# Designing a nanobody against a transposase zinc-finger protein

The target is the transposase IS204/IS1001/IS1096/IS1165 zinc-finger domain-containing protein from Bacillaceae, possibly just one domain of it.

Target sequence: MLTNMLNLPNFIILDMMESEDDYRFLVETILTPPSHCPKCGAIPNLYKHGKKVQLFVDLPMHAKRVGIYVKRRRYKCRECNGTFFEDLIDMDVSRSVTNRLIDWIKEASHGTKHL

Starting nanobody, numbered sequentially along the chain: QVQLQESGGGLVQAGGSLRLSCAASGNILIILAMGWYRQAPGKERELVASITDDGRTNYADSVKGRFTISRDNAKNTVYLQMNSLKPEDTAVYYCAAGPQVGYYEGGLREEDWDYWGQGTQVTVSS

Modelled complex:
Amino acid sequence: MLTNMLNLPNFIILDMMESEDDYRFLVETILTPPSHCPKCGAIPNLYKHGKKVQLFVDLPMHAKRVGIYVKRRRYKCRECNGTFFEDLIDMDVSRSVTNRLIDWIKEASHGTKHL
Amino acid sequence: QVQLQESGGGLVQAGGSLRLSCAASGNILIILAMGWYRQAPGKERELVASITDDGRTNYADSVKGRFTISRDNAKNTVYLQMNSLKPEDTAVYYCAAGPQVGYYEGGLREEDWDYWGQGTQVTVSS
């Protein structure tokens, strides 16, 4: 079965680039679209409504900085005309970082992992 | 960032053909769409054709059936095949690329494109 270099099983790696100081991954979530509109609760009136790339910062890998470009799918609900992006597991969308980077920062601020 | 380099413009007789190329370089992972705009003197820049990373195309009504956009993902290059050229097609043609697709049915708005080439002149004489 596919094992990705990021060890983020809810994502599939579509492409990557490596430079002297950086890894960059392009990924897409493997999760299915939501079954209901998160705004109005309607069932099966979601249509694809575009995509965008969002950069998420992750923990370093092999002494290089890691950035993850997520190709996020957007949907439109025909019932309420609202749009929304698909939810992401393992990511803090508002901070544009991985959850594991946040966890590492919190542990470091308590002085437990700095050696 | 992303750099775009257009080529293939020039002078052509009405009824003739040209093929434009636009090669992307730099941070190409973020490119979800590429396209062509054109601007004739004294007119607003208008979309000619666009193509998404999954191959969806969109065309201006004025070029449907005459122009074909295509993409070579291995070369990060988009092409515009222009057939049956008319004097009205005379313009500077700009390549555009961006990290978004699909705000509106059929295409992207001009503000959705983050990267632009310097343009290539196409002149169609009668």
């Amino acid at each position: 079965m596919l094992t990705n270099m990021l060890n983020l099983p809810n994502f599939i790696i579509l492409d990557m680039m490596e430079s002297e100081d950086d890894y960059r991954f392009l990924v897409e979530t493997i999760l299915t679209p939501p079954s209901h509109c998160p705004k109005c609760g309607a069932i099966p009136n979601l249509y694809k409504h575009g995509k965008k790339v969002q950069l998420f910062v992750d923990l370093p890998m092999h002494a290089k900085r890691v950035g993850i470009y997520v190709k996020r799918r957007r949907y439109k609900c025909r019932e309420c005309n609202g749009t929304f992006f698909e939810d992401l597991i393992d990511m803090d969308v508002s901070r544009s970082v991985t959850n594991r980077l946040i966890d590492w920062i919190k542990e470091a601020s308590h002085g437990t992992k700095h050696l | 960032q992303v750099q775009l380099q257009e080529s293939g413009g020039g002078l052509v007789q009405a009824g003739g053909s040209l093929r434009l190329s636009c090669a992307a370089s730099g941070n190409i992972l973020i490119i979800l769409a590429m396209g062509w705009y054109r601007q004739a003197p004294g007119k607003e820049r208008e979309l000619v054709a666009s193509i998404t990373d999954d191959g969806r195309t969109n065309y201006a009504d004025s070029v449907k059936g005459r122009f074909t956009i295509s993409r070579d993902n291995a070369k990060n290059t988009v092409y515009l095949q222009m057939n049956s050229l008319k004097p009205e097609d005379t313009a500077v043609y700009y390549c555009a690329a961006g990290p978004q697709v699909g705000y509106y049915e059929g295409g992207l708005r001009e503000e959705d494109w983050d990267y632009w080439g310097q343009g290539t002149q196409v002149t169609v004489s009668s």

All structures and outcomes here are model predictions, and none comes from an experiment.

1. Y103S changes a CDR3 tyrosine that only grazes the target's His49. The mutant ranks level with the starting design, which remains the incumbent. Ser103 packs against His49, so the large ring appears dispensable here.

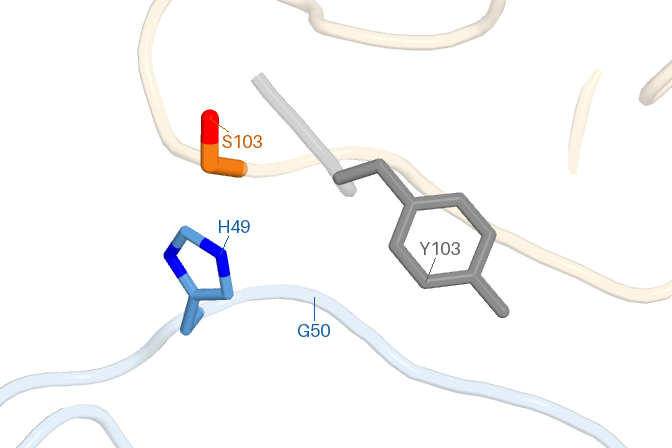
Y103S beside target His49 and Gly50, with the old binder overlaid on the new pose (old side chain gray, new orange, target residues blue). Each close-up shows one of several predicted models, with close polar atoms joined by dashes; the text goes by what most predictions agree on, which may be fewer bonds.

2. L29M alters the CDR1 leucine lying against the target's Asp15, Met16, Met17, Arg24 and Tyr69. The predicted effect is neutral, and the change is not kept. Met29 retains Asp15, Met16 and Tyr69 but lets go of the others, while binder Pro99 gains packing on target Val53. One medium-sized hydrophobic side chain seems about as good as the other.

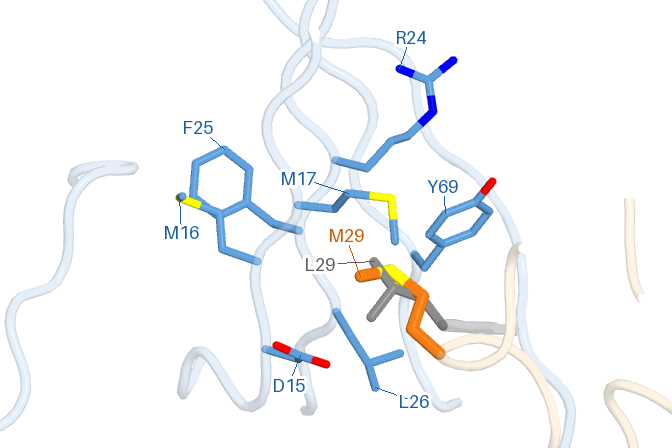
L29M among target Asp15, Met16, Met17, Arg24 and Tyr69.

3. L29M+V101Y+Y103S combines those two changes with one at CDR3 Val101, whose backbone hydrogen-bonds to that of target Lys51. This mutant is superior by the score and becomes the incumbent. Tyr101 keeps the backbone bond and adds packing on target Gly50 and Lys51, although binder Asp54 loses its salt bridge to Lys51. A ring lying along the target's strand is a plausible source of the gain, since the other changes were neutral singly, but V101Y is not tested alone.

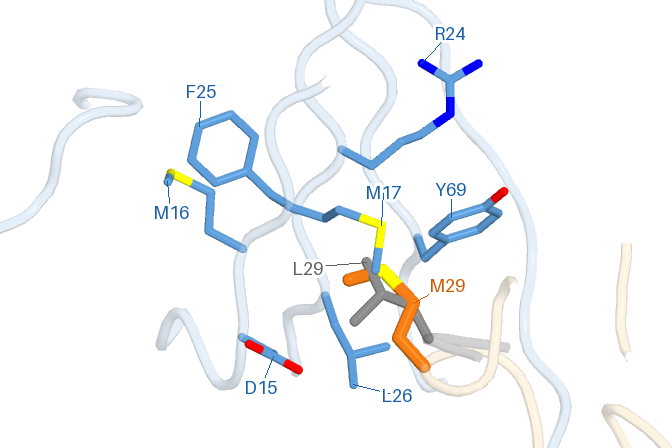
L29M with target Asp15, Met16, Met17, Arg24 and Tyr69 around it.

4. M29I+I30L+L32P reworks CDR1. Met29 lies on the target's Asp15, Met16, Met17 and Tyr69, Ile30 on Val53 and Tyr69, and Leu32 on Lys51, Lys52, Val53 and Lys71. The mutant ranks far worse, and the model cannot place it reliably. Proline removes a backbone NH and restricts the loop, which makes it a suspect, though any of the changes could contribute.

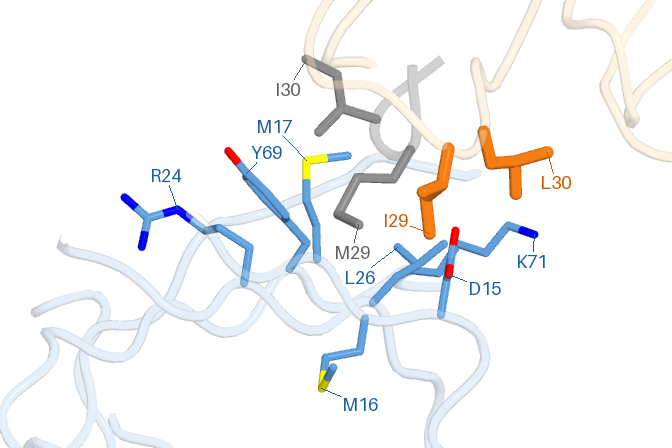
M29I and I30L overlaid on the incumbent's pose, near target Asp15, Met17, Tyr69 and Lys71.

5. N27V+M29F+Y101H changes binder Asn27, which hydrogen-bonds to target Tyr69, along with Met29 on the patch around target Met16 and Tyr101 on target Gly50 and Lys51. The predicted effect is strongly negative, and no dependable complex emerges. Valine cannot make the side-chain hydrogen bond, phenylalanine is stiffer than methionine, and histidine offers a smaller, more polar ring. Their costs cannot be separated.

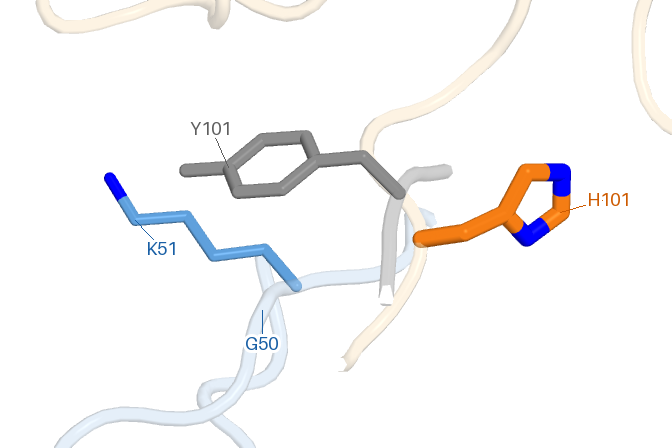
Y101H overlaid on the incumbent's pose, beside target Gly50 and Lys51.

6. I30L+L32V+R56E changes the two CDR1 residues touching target Val53, plus CDR2 Arg56, which has no consistent partner. The score is essentially unchanged, so the incumbent stays. Leu30 keeps only target Tyr69, Val32 keeps only Lys71, and Glu56 makes no lasting contact. Meanwhile binder Asp53 packs on target Lys51, and binder Asp54 and Glu105 form salt bridges to Lys51 and Lys76 respectively. These gains may offset the lost packing.

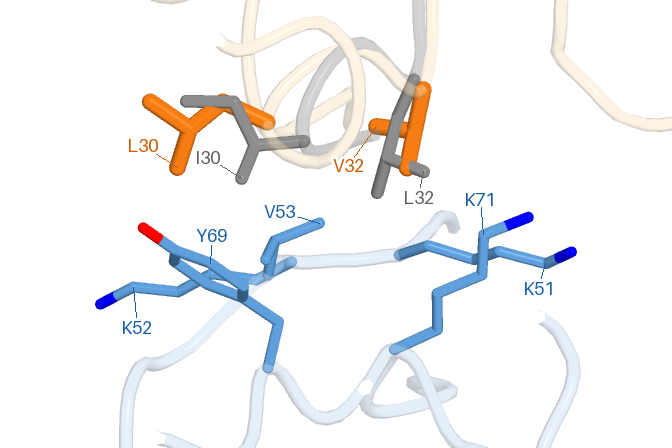
L32V and I30L facing target Lys51, Val53, Tyr69 and Lys71.

7. N27Y+L32P+Y104L replaces the binder's hydrogen-bond partner for target Tyr69, the leucine against target Lys51 to Val53 and Lys71, and a CDR3 tyrosine with no stable contact. The mutant is far inferior by the score, and its placement is uncertain. Both mutants carrying Pro32 have now fared badly, consistent with a distorted loop, but the loss of Asn27 may matter too.

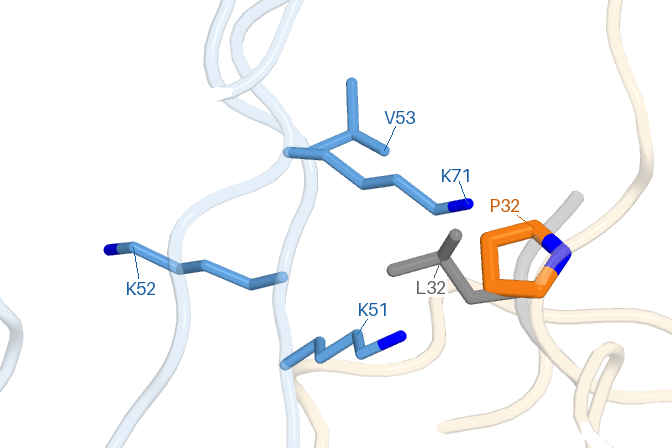
L32P overlaid on the incumbent's pose, near target Lys51, Lys52, Val53 and Lys71.

8. L32F+G102E+S103G changes Leu32 again, together with Gly102, which brushes the target's His49, Gly50 and Arg74, and Ser103, which rests on His49. It ranks much worse, without a trustworthy binding geometry. Phenylalanine may be too bulky for the leucine's place, and moving the glycine along by one position could reshape CDR3. Neither explanation is isolated.

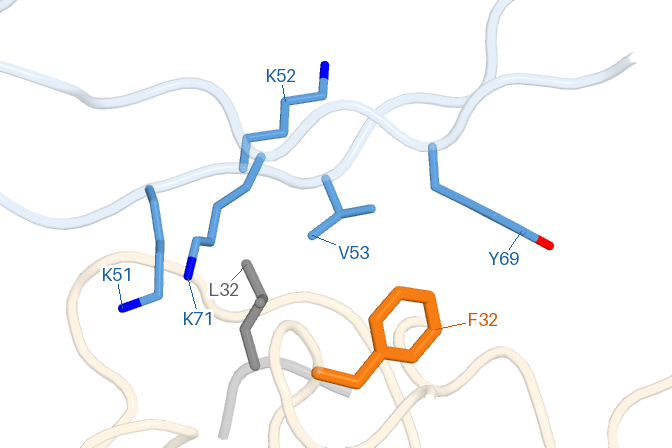
L32F next to target Lys51, Val53, Tyr69 and Lys71.

9. G102Y puts a side chain on the CDR3 glycine that skims target His49, Gly50 and Arg74. The predicted effect is positive, and this mutant takes over as the incumbent. Tyr102 packs against the target's Arg74 and Phe85. Aromatic rings sit well against arginine's flat guanidinium group and against other rings, so the tyrosine probably covers surface that glycine left unused.

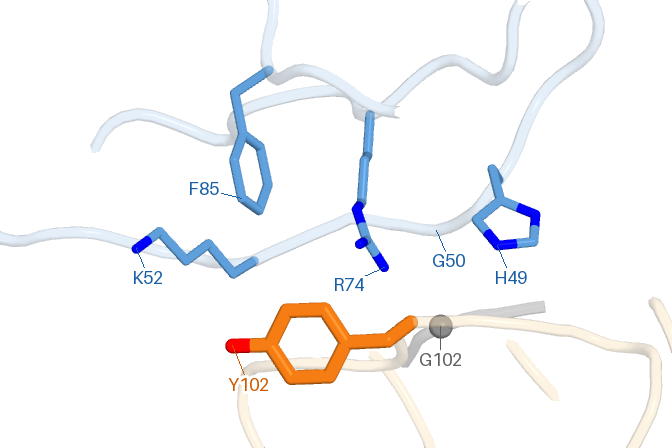
G102Y with target His49, Gly50, Arg74 and Phe85.

10. Y101K replaces the tyrosine that packs on target Gly50 and Lys51 and pairs with the Lys51 backbone. The mutant ranks far worse and has no credible docking arrangement. Lysine could still make the backbone bond, so the side chain is the likely problem: it gives up the ring and brings positive charge to a lysine-rich surface.

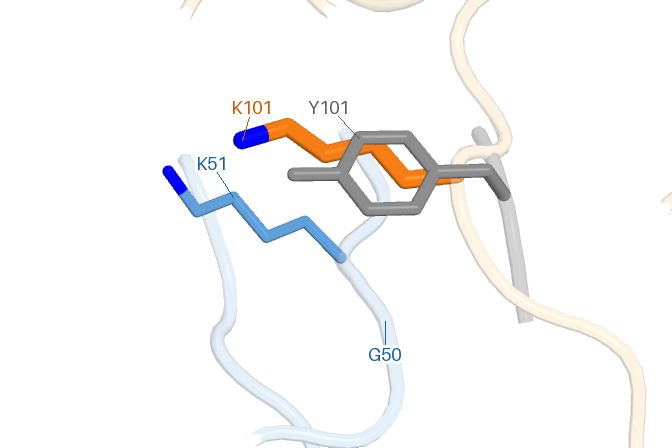
Y101K overlaid on the incumbent's pose, beside target Gly50 and Lys51.

11. N27Y, now by itself, changes the asparagine hydrogen-bonded to target Tyr69. By the score it is inferior, and Asn27 stays. Tyr27 packs on target Met17, but the hydrogen bond is gone and binder Met29 loses both Met16 and Met17. The ring seems to compete with its neighbor for the same surface.

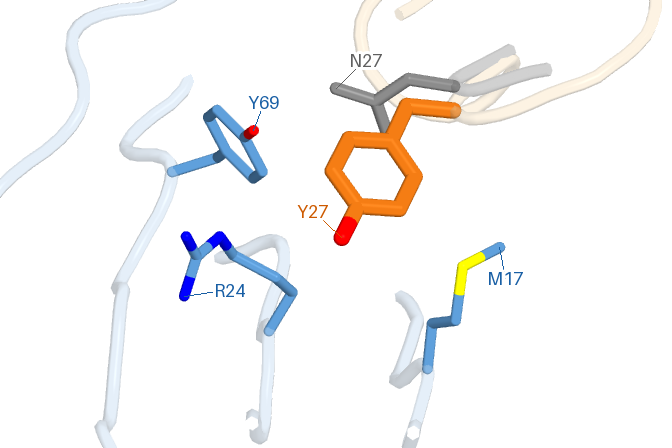
N27Y near target Met17, Arg24 and Tyr69.

12. D53I+Y102I+S103G changes CDR2 Asp53, salt-bridged to target Lys51 and Lys71, as well as Tyr102 on target Arg74 and Phe85 and Ser103 on target His49. The predicted effect is sharply negative. The nanobody docks differently, with Ile53 on target Met17 and Tyr69, Ile102 just reaching Lys52, and Gly103 brushing Lys51 and Lys52. Losing the charge pairing and the CDR3 packing together probably leaves too little to hold the original orientation.

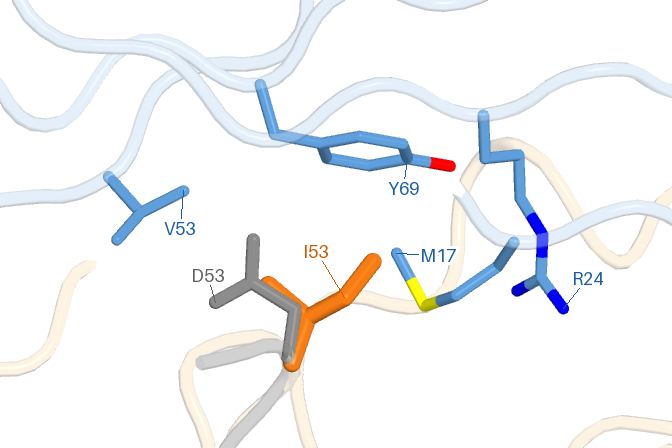
D53I near target Met17, Arg24, Val53 and Tyr69, with the old binder overlaid on the new pose.

13. N27K+Y102F+S103N alters the binder residues contacting target Tyr69, Arg74 and Phe85, and His49, respectively. The mutant falls far below the incumbent in rank, and the model settles on no convincing complex. The CDR3 changes are chemically modest, whereas Lys27 replaces a hydrogen-bonding amide with a long positive side chain facing a basic surface. That makes it a reasonable suspect, though the tyrosine's hydroxyl could also matter.

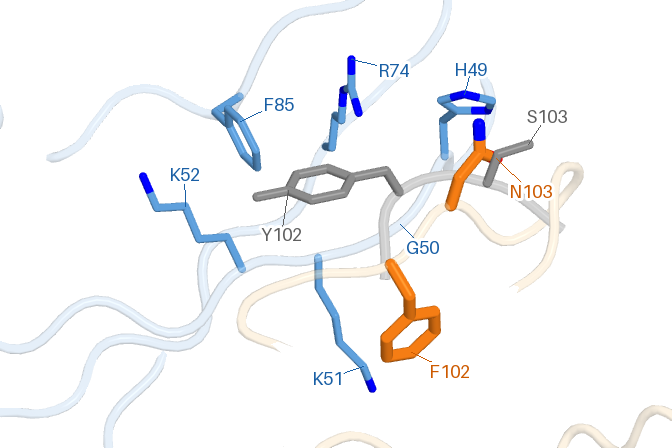
Y102F and S103N near target His49, Gly50, Arg74 and Phe85.

14. L32Q+D53W+S103E changes Leu32 and Asp53, which both contact target Lys51 and Lys71, and Ser103 on target His49. It is much inferior by the score, with no well-defined placement. Glutamine makes a greasy contact polar, and tryptophan cannot form the aspartate's salt bridges. Together they may dismantle this part of the interface, and the role of Glu103 is unknown.

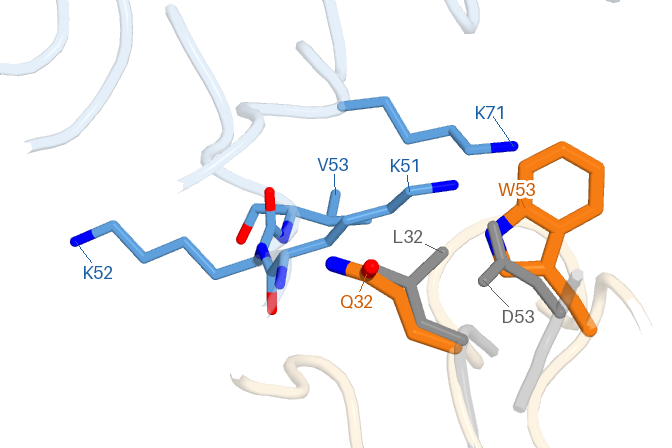
L32Q and D53W overlaid on the incumbent's pose, near target Lys51, Val53 and Lys71.

15. D53E+P99I+Y104D changes the aspartate bridging target Lys51 and Lys71, the proline whose backbone bonds to target Val53, and Tyr104, which lacks a steady partner. The mutant ranks better and is the new incumbent. Glu53 keeps both salt bridges, Ile99 keeps the backbone bond, and Asp104 packs on target His49. Elsewhere, binder Gln100 hydrogen-bonds to target Arg74, Met29 reaches Arg24, and Tyr102 trades Phe85 for His49. Extra negative charge and a less constrained CDR3 backbone could both help, but no single change can be credited.

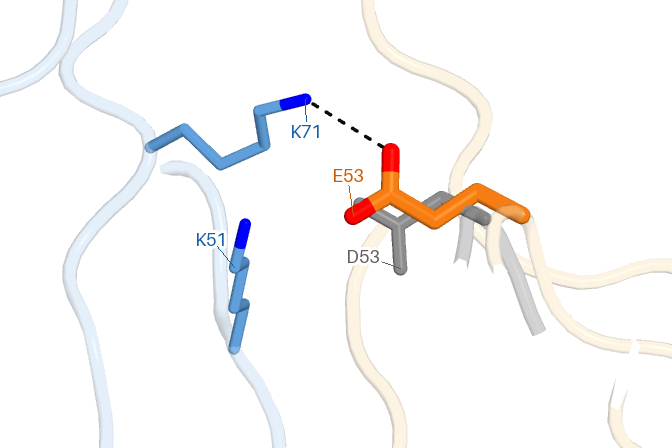
D53E with target Lys51 and Lys71.

16. L32W swaps out the leucine that sits against target Lys51, Lys52, Val53 and Lys71. The predicted effect is severely negative, and the binding mode becomes unresolved. With only one change, the cause can be localized: tryptophan is probably too large for a site that accommodates leucine or valine.

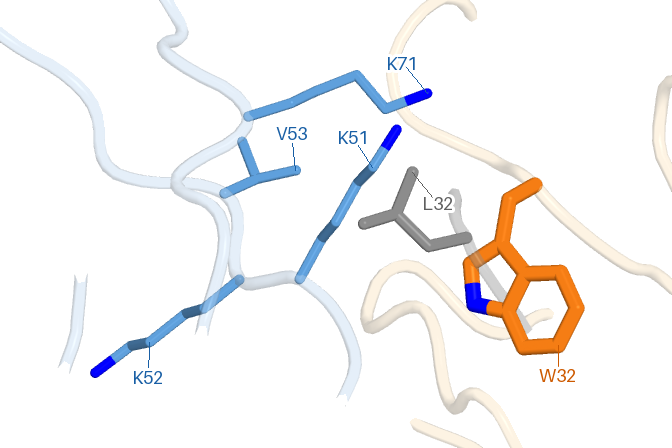
L32W against target Lys51, Lys52, Val53 and Lys71.

17. S103N changes a serine that packs on target His49 and now also hydrogen-bonds to the Gly50 backbone. The mutant ties with the incumbent, so serine is retained. Asn103 preserves both contacts and adds a bond to the backbone of target Lys48, while binder Met29 picks up target Phe25. The contacts do not explain why these additions bring no gain.

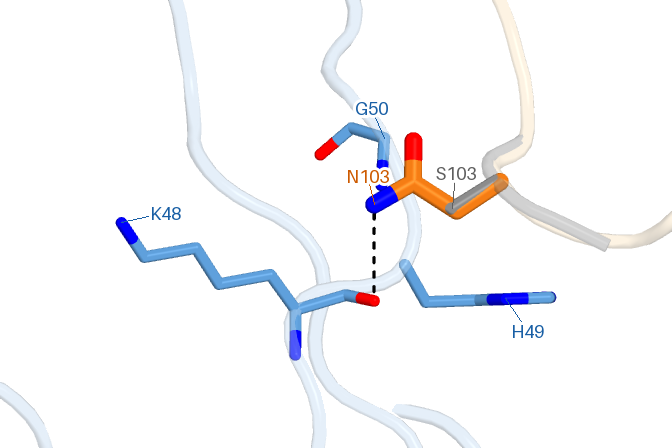
S103N beside target Lys48, His49 and Gly50.

The best design is mutant 15, which carries L29M+D53E+P99I+V101Y+G102Y+Y103S+Y104D. It ranks far better than the start, and its interface is predicted with confidence.

Final sequence: QVQLQESGGGLVQAGGSLRLSCAASGNIMIILAMGWYRQAPGKERELVASITEDGRTNYADSVKGRFTISRDNAKNTVYLQMNSLKPEDTAVYYCAAGIQYYSDEGGLREEDWDYWGQGTQVTVSS

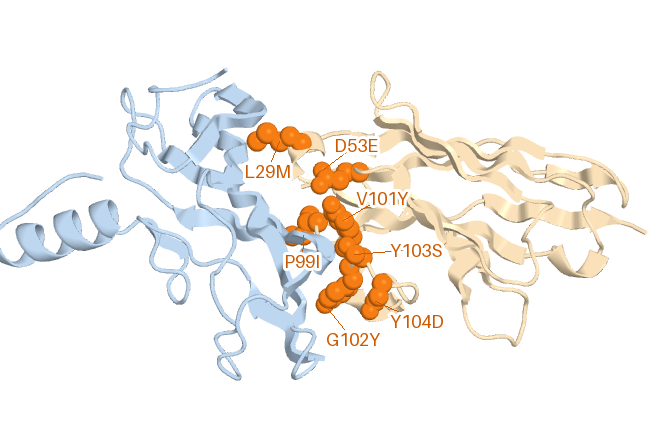
The final complex, with the target pale blue, the binder pale orange and side chains that differ from the start as orange spheres.

The predictions favor a binder that pairs its CDR3 backbone with the target's strand, through position 99 to Val53 and position 101 to Lys51. They favor tyrosine at 101, lying over target Gly50 and Lys51, and at 102, against target His49 and Arg74, with binder Gln100 also bonding to Arg74. Position 103 is more permissive, accepting serine or asparagine near His49, where binder Asp104 also packs. In CDR2, position 53 is best kept acidic to bridge target Lys51 and Lys71.

In CDR1, the favored arrangement is Asn27 bonded to target Tyr69, methionine or leucine at 29 on the target's Asp15 to Met17 stretch, and medium-sized aliphatic residues at 30 and 32, near target Val53, Tyr69 and Lys71. The clearest things to avoid are tryptophan at 32, lysine at 101 and tyrosine at 27. Proline, phenylalanine or glutamine at 32 and hydrophobic residues at 53 also look unfavorable, though that evidence comes only from combined changes.